# Nanobody swaps against a HEAT repeat domain-containing protein

The target is a HEAT repeat domain-containing protein: MSGPDIPLQAFAALLHSDNVATVCRALNMYQVAASYTRLSGGNPLEPLGGEVRLVAREILSRPPVEADEEIRAGFDHLSALNVLTSLAEPEDAELIARVLESTEDEQIRAVATLAAAAVRNQ

The starting nanobody, numbered sequentially along its chain: EVQLVESGGGLVQPGRSLTLSCAASGFTFSFALMGWYRQAPGKQRELVAAIDLPFTIYADSVKGRFTISRDNAKNSIYLQMNSLRPEDTALYYCAAQLFSESFIFYWGQGTQVTVSS

A model of the two together, with the target as the first chain:
């Protein structure tokens, strides 16, 4: 039996899970699809890009999560900033800048810098 | 130390099947986004299939022919490749992305798949 694509509705439901690790894993899967499908005919999750961006913005509006057994501290901010390197719009610049000003995490700073650059290059 | 070891590549005729395997070690397997990627000579590395959580994604070019699967008890992923075509010829890589270690991918050495008459 051939393996079907995940239905977009099922993927979208994961974006709205109450489990932060699940949301972060969905964001990361989106970014994998966005980053590695140039020769394969495009990003199969592309129709969800707008929804993914809005979830990322919501995450960045809250304090970063504390670590647990599945994720490091601040992994939600890292995941959100990661997708914004592909999805950012000009209106995201202020939110990204606030993260850059408030973070003491070197990895969050690095990814936020990349996301800020992506906004400027639009 | 993270290790990813691919196997199962080979030379096959068009229309035939192969199964690739990737054995992983050195990390908590169930926390990793796992995937198969391929690179033909002179081309960029591209996604074939990725698996994490209860879902998978596939490149359009392989949909309906390839199936990714995951066995956490064996720390392994697999790629069943049916109806192989010459354009599937490439070096196939297993990769892992670990949430606990940022977004850096770890890559295997690759296994060659050649589809030719």
């Amino acid at each position: 039996m051939s393996g079907p694509d995940i239905p977009l509705q099922a993927f979208a439901a994961l974006l709205h899970s109450d489990n932060v690790a699940t949301v972060c894993r969905a964001l990361n899967m989106y970014q994998v699809a966005a980053s590695y499908t140039r020769l394969s005919g495009g990003n199969p999750l592309e129709p969800l890009g707008g929804e993914v961006r809005l979830v990322a913005r919501e995450i960045l509006s809250r304090p970063p999560v504390e670590a647990d057994e599945e994720i490091r501290a601040g992994f939600d901010h890292l995941s959100a900033l990661n997708v914004l390197t592909s999805l950012a719009e000009p209106e995201d610049a202020e939110l990204i800048a606030r993260v850059l000003e408030s973070t003491e995490d070197e990895q969050i700073r690095a990814v936020a810098t990349l996301a800020a650059a992506a906004v400027r290059n639009q | 130390e993270v290790q990813l070891v691919e196997s199962g590549g080979g030379l096959v005729q068009p229309g035939r099947s192969l199964t690739l395997s990737c054995a992983a070690s050195g990390f908590t397997f169930s926390f990793a986004l796992m995937g198969w990627y391929r690179q033909a000579p002179g081309k960029q590395r591209e996604l074939v299939a990725a698996i994490d959580l209860p879902f998978t994604i596939y490149a359009d070019s392989v949909k309906g022919r390839f199936t990714i699967s995951r066995d956490n008890a064996k720390n392994s992923i697999y790629l069943q490749m049916n109806s192989l075509r010459p354009e599937d010829t490439a070096l196939y890589y297993c990769a892992a992305q670990l949430f606990s270690e940022s977004f850096i991918f770890y890559w295997g050495q690759g296994t060659q798949v050649t589809v030719s008459s």

Every structure and change in binding described here is predicted, not measured.

## 1. F31N

Problem: What happens when F31N puts a small amide in place of an aromatic ring in CDR1?

Solution: The mutant scores above the start and becomes the baseline. Phe31 lay against target Glu69 and Glu70, whereas Asn31 only grazes target Arg25. Binder Phe99 gains target Ala21 and Ile71, so removing the ring may let CDR3 settle better.

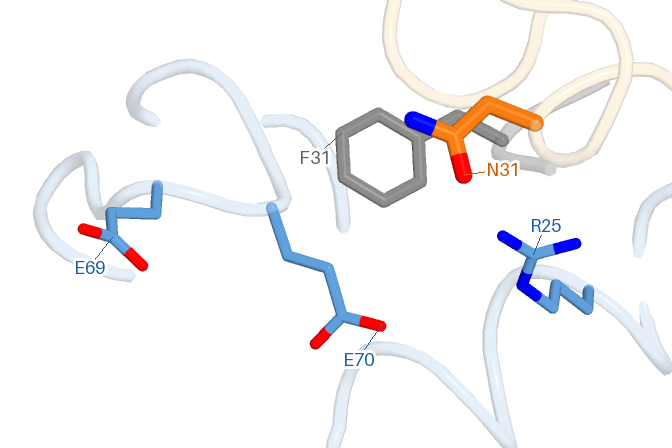
F31N, with the old side chain gray, the new one orange, and target Arg25, Glu69 and Glu70 blue. These views use one predicted model apiece and draw its polar contacts as dashes; the text goes by what most predictions agree on, which may be fewer bonds.

## 2. S100R

Problem: How does S100R, which adds a positive charge to CDR3, fare?

Solution: It scores level with the baseline and is not kept. Ser100 touched target Ile71; arginine instead meets target Glu70 and hydrogen-bonds to the backbone of Glu69, apparently an even trade.

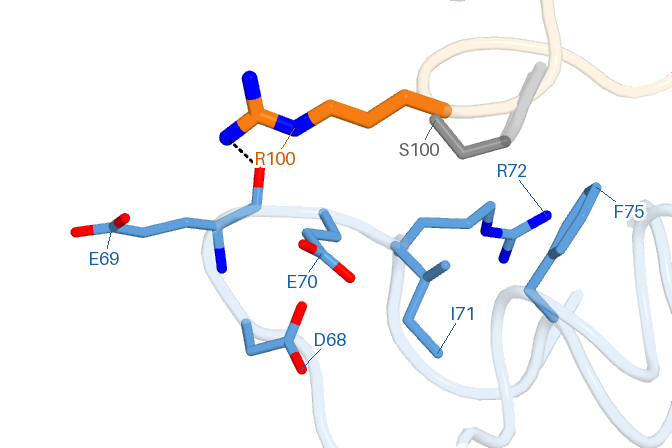
S100R beside target Glu69, Glu70 and Ile71.

## 3. F99G

Problem: F99G removes a CDR3 side chain. What follows?

Solution: The mutant scores far below the baseline, so Phe99 stays. Its ring contacts target Ala21, Cys24, Arg25, Ile71 and Phe75, while glycine yields no reliable model of the complex. The swap probably empties a pocket and loosens the loop.

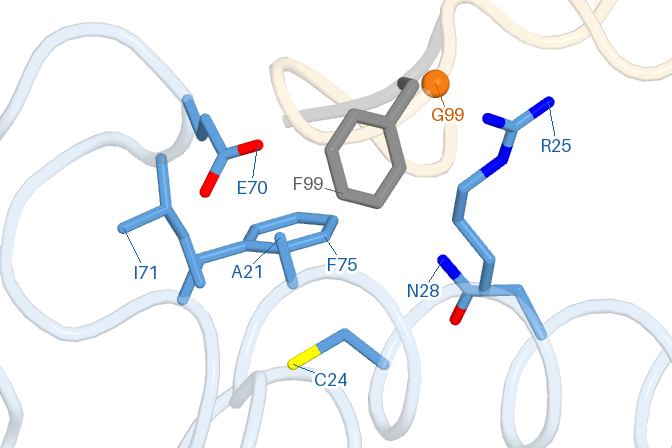
F99G among target Ala21, Cys24, Arg25, Ile71 and Phe75.

## 4. N31R

Problem: What does a long, charged side chain do in CDR1, as in N31R?

Solution: The result is a tie, and Asn31 remains. A glancing contact with target Arg25 gives way to one with target Glu70, seemingly too marginal for the opposite charges to matter.

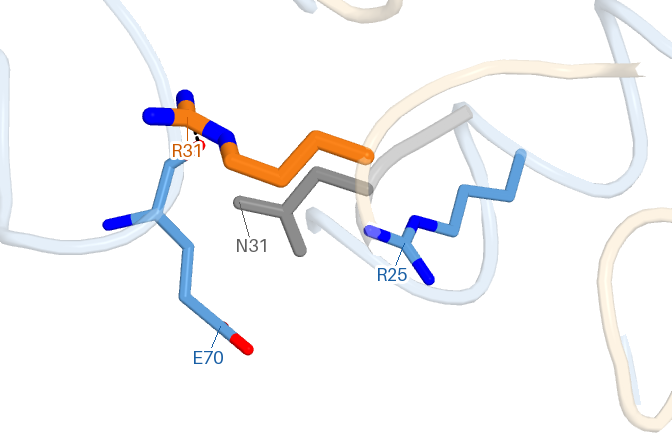
N31R with target Arg25 and Glu70.

## 5. S102P

Problem: How does CDR3 respond to the proline of S102P?

Solution: This mutant scores above the baseline and replaces it. Ser102 hardly reached target Gln107, but Pro102 rests on target Leu78, and the backbone of binder Phe99 gains a hydrogen bond to target Asn28. Proline may both supply a nonpolar surface and steady the loop.

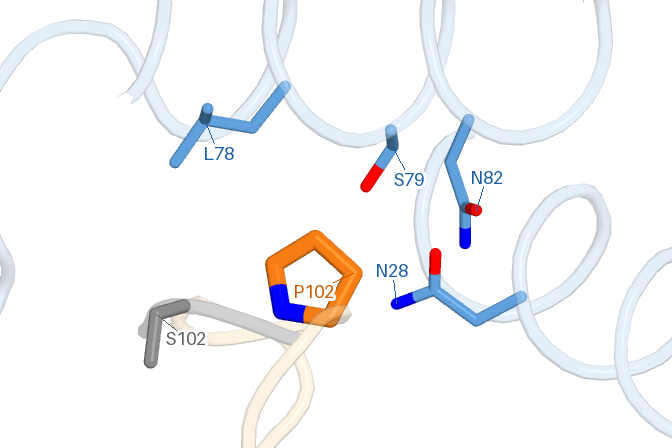
S102P near target Asn28, Leu78, Ser79 and Asn82, with the old binder laid onto the new pose.

## 6. T56F

Problem: T56F brings an aromatic ring into CDR2. Where does it rank?

Solution: It scores far below the baseline and is dropped. Thr56 skimmed target Pro4 and Ile6; Phe56 lies against target Ser2 and Gly3 and forms a backbone hydrogen bond with Ile6. Meanwhile, hydrogen bonds to target Arg25 and Asn28 disappear, suggesting that contact with the target's N-terminus comes at the expense of the helical site.

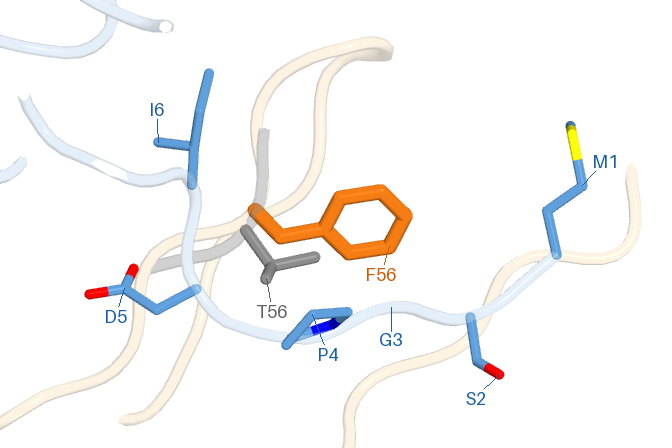
T56F alongside target Ser2, Gly3, Pro4 and Ile6.

## 7. E101D

Problem: What comes of E101D, which shortens a CDR3 side chain but keeps its charge?

Solution: The swap scores below the baseline, so Glu101 is retained. Glutamate lay against target Arg72, whereas aspartate hydrogen-bonds to target Gln107. Leaving a positive neighbor may be costly, as may the lost contact between binder Ser100 and target Phe75.

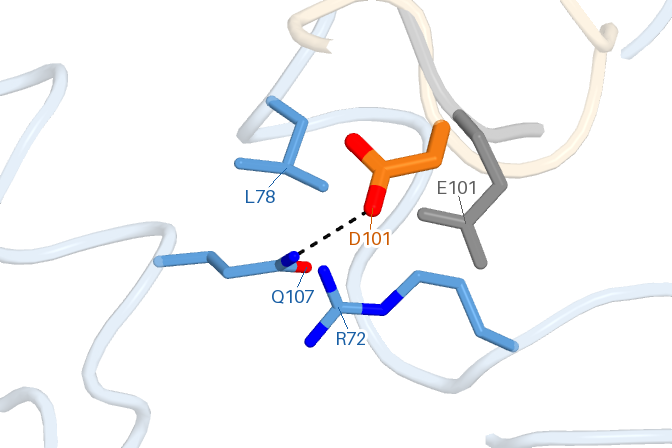
E101D with target Arg72, Leu78 and Gln107.

## 8. L33W

Problem: L33W enlarges a hydrophobic residue in CDR1. What is the effect?

Solution: The mutant scores far below the baseline and is set aside. Leu33 sits against target Met29 and Val32, and with tryptophan the binder cannot be placed with confidence. There is probably too little room beside this helix.

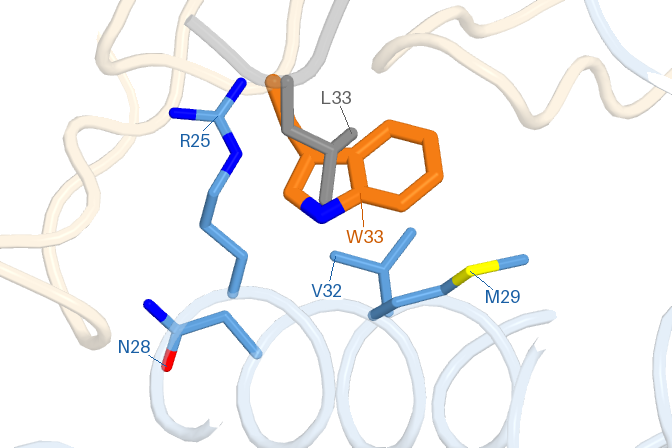
L33W facing target Asn28, Met29 and Val32.

## 9. A50R

Problem: How does the CDR2 swap A50R compare?

Solution: Arginine scores far below alanine, which stays. The methyl group of Ala50 touches target Met29, while the mutant has no dependable pose. A long, charged chain likely fits poorly in this close, nonpolar spot.

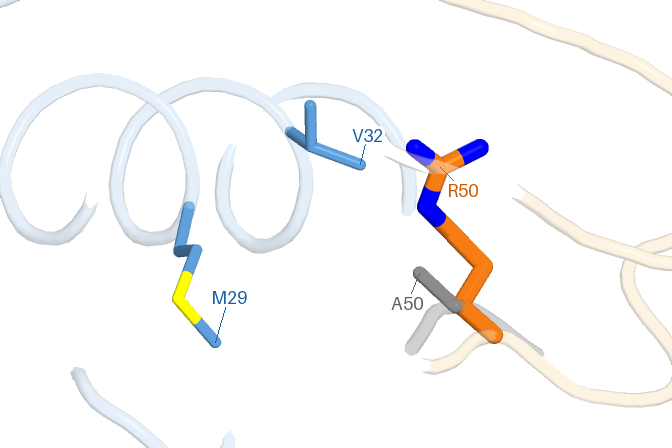
A50R near target Met29 and Val32.

## 10. S100R

Problem: With Pro102 now in CDR3, what does S100R do?

Solution: It scores far below the baseline and is rejected. Ser100 here touches target Ile71 and Phe75; arginine gives up Phe75 and hydrogen-bonds to the backbone of target Glu70. Binder Phe99 also loses its bond to target Asn28. The same swap was neutral earlier, so the proline-containing loop may be less able to accommodate it.

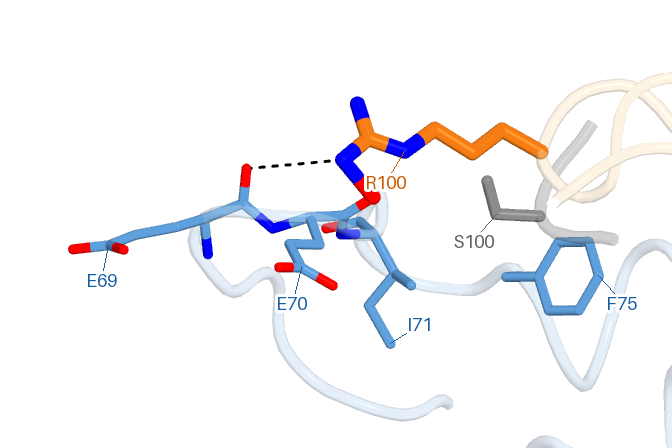
S100R with target Glu70, Ile71 and Phe75.

## 11. L53W

Problem: What if L53W places a broad ring in CDR2?

Solution: The mutant scores below the baseline, and Leu53 remains. Leucine leaned on target Arg25, but tryptophan finds no consistent partner. Its bulk may keep it out of the space leucine used.

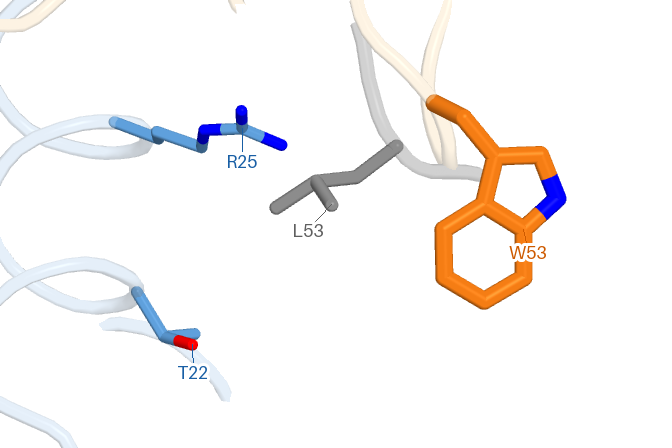
L53W beside target Thr22 and Arg25.

## 12. F103L

Problem: F103L trims a hydrophobic side chain in CDR3. How does it score?

Solution: It scores above the baseline and is carried forward. Leu103 keeps the ring's contacts with target Asn82 and Val111 but releases Leu78. Binder Asn31 and Asp52 gain contacts with target Arg25, as does binder Tyr37 with target Val32, so the smaller residue may help the whole face seat.

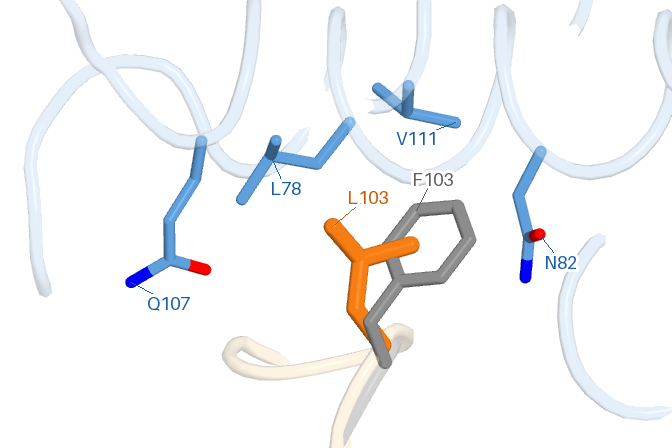
F103L among target Leu78, Asn82 and Val111.

## 13. N31L

Problem: What changes when N31L makes this CDR1 position nonpolar?

Solution: The mutant scores about the same, so Asn31 is kept. Its hydrogen bond to target Arg25 becomes a faint touch from leucine, which suggests that the bond contributes little.

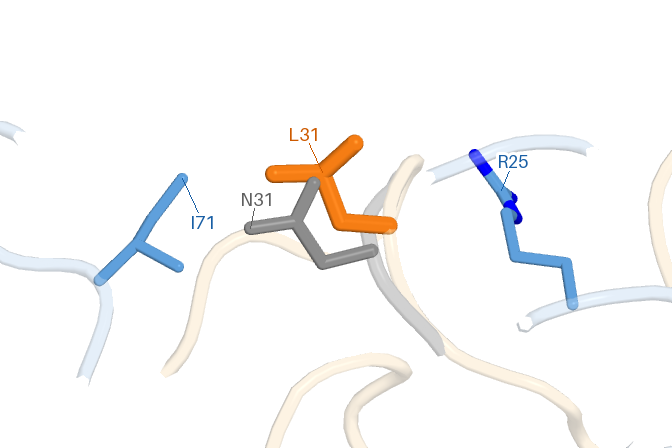
N31L with target Arg25 and Ile71.

## 14. F105R

Problem: F105R exchanges a ring for a charge late in CDR3. Where does it land?

Solution: It scores on a par with the baseline, which is unchanged. Phe105 touched target Val32, whereas arginine lies against target Tyr36 and hydrogen-bonds to it. The new interactions plausibly offset the lost one.

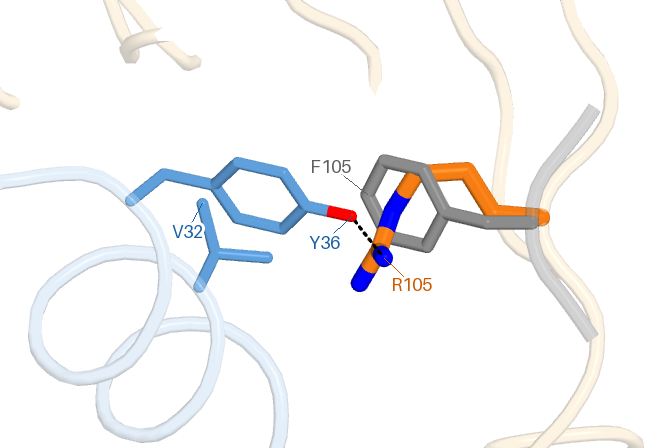
F105R next to target Val32 and Tyr36.

## 15. L33W

Problem: How does the CDR1 swap L33W fare with Leu103 in the binder?

Solution: Again it scores far below the baseline and is discarded. Leu33 now contacts target Asn28, Met29 and Val32, and tryptophan still gives no trustworthy pose, consistent with crowding.

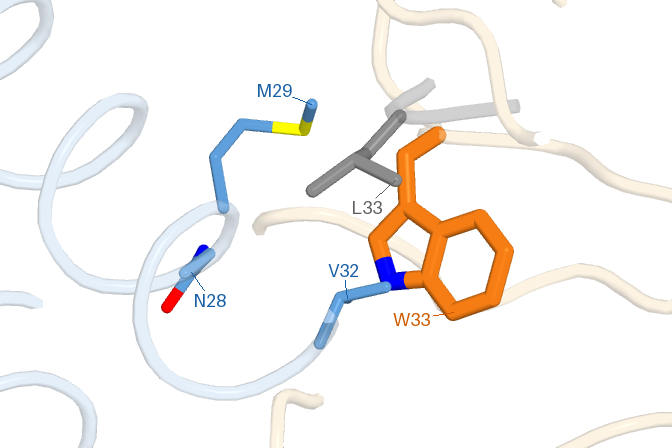
L33W beside target Asn28, Met29 and Val32.

## 16. L33F

Problem: What about L33F, with a smaller ring at the same position?

Solution: This too scores far below the baseline, leaving Leu33 in place. Leucine's fit against target Asn28, Met29 and Val32 gives way to an uncertain complex. Even a single ring seems too wide or too rigid.

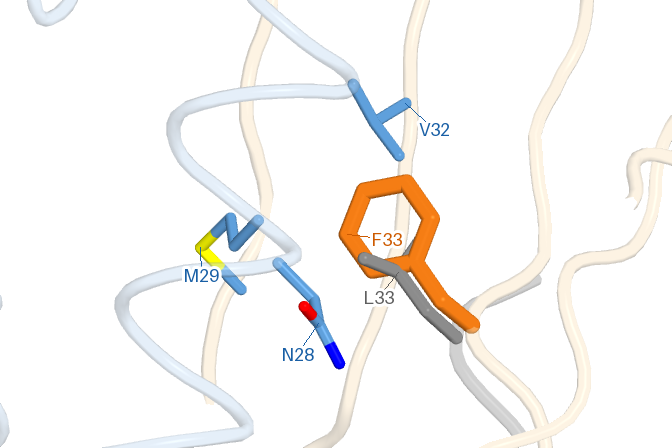
L33F with target Asn28, Met29 and Val32.

## What the target wants

The best design carries F31N/S102P/F103L and scores far above the start, with a confidently predicted interface.

Its sequence: EVQLVESGGGLVQPGRSLTLSCAASGFTFSNALMGWYRQAPGKQRELVAAIDLPFTIYADSVKGRFTISRDNAKNSIYLQMNSLRPEDTALYYCAAQLFSEPLIFYWGQGTQVTVSS

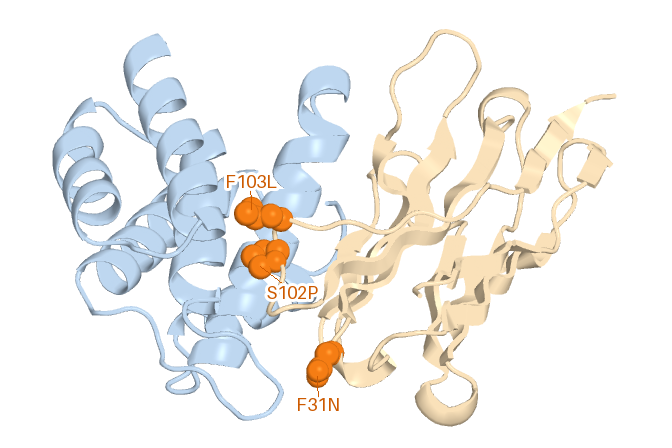
The final complex, with the target pale blue, the binder pale orange and the F31N/S102P/F103L side chains as orange spheres.

The predictions favor compact, nonpolar side chains against the target helix bearing Met29 and Val32: leucine at binder position 33 and alanine at 50. In CDR3 they favor an aromatic anchor at 99, serine at 100 and glutamate at 101, followed by proline at 102 and leucine at 103 to cover target Leu78, Asn82 and Val111.

Binder Phe55 and Ile57 add hydrophobic contacts, and Asp52 forms a salt bridge with target Arg25. Framework Tyr37, Leu47 and Trp107 meet target Tyr36. These roles rest on the modelled structure alone, since no swap tests them.

Binder position 31 accepts asparagine, arginine or leucine, and 105 accepts phenylalanine or arginine. The predictions disfavor the aromatic rings tried at 31, 33, 53 and 56, glycine at 99, arginine at 50 and, once Pro102 is present, arginine at 100.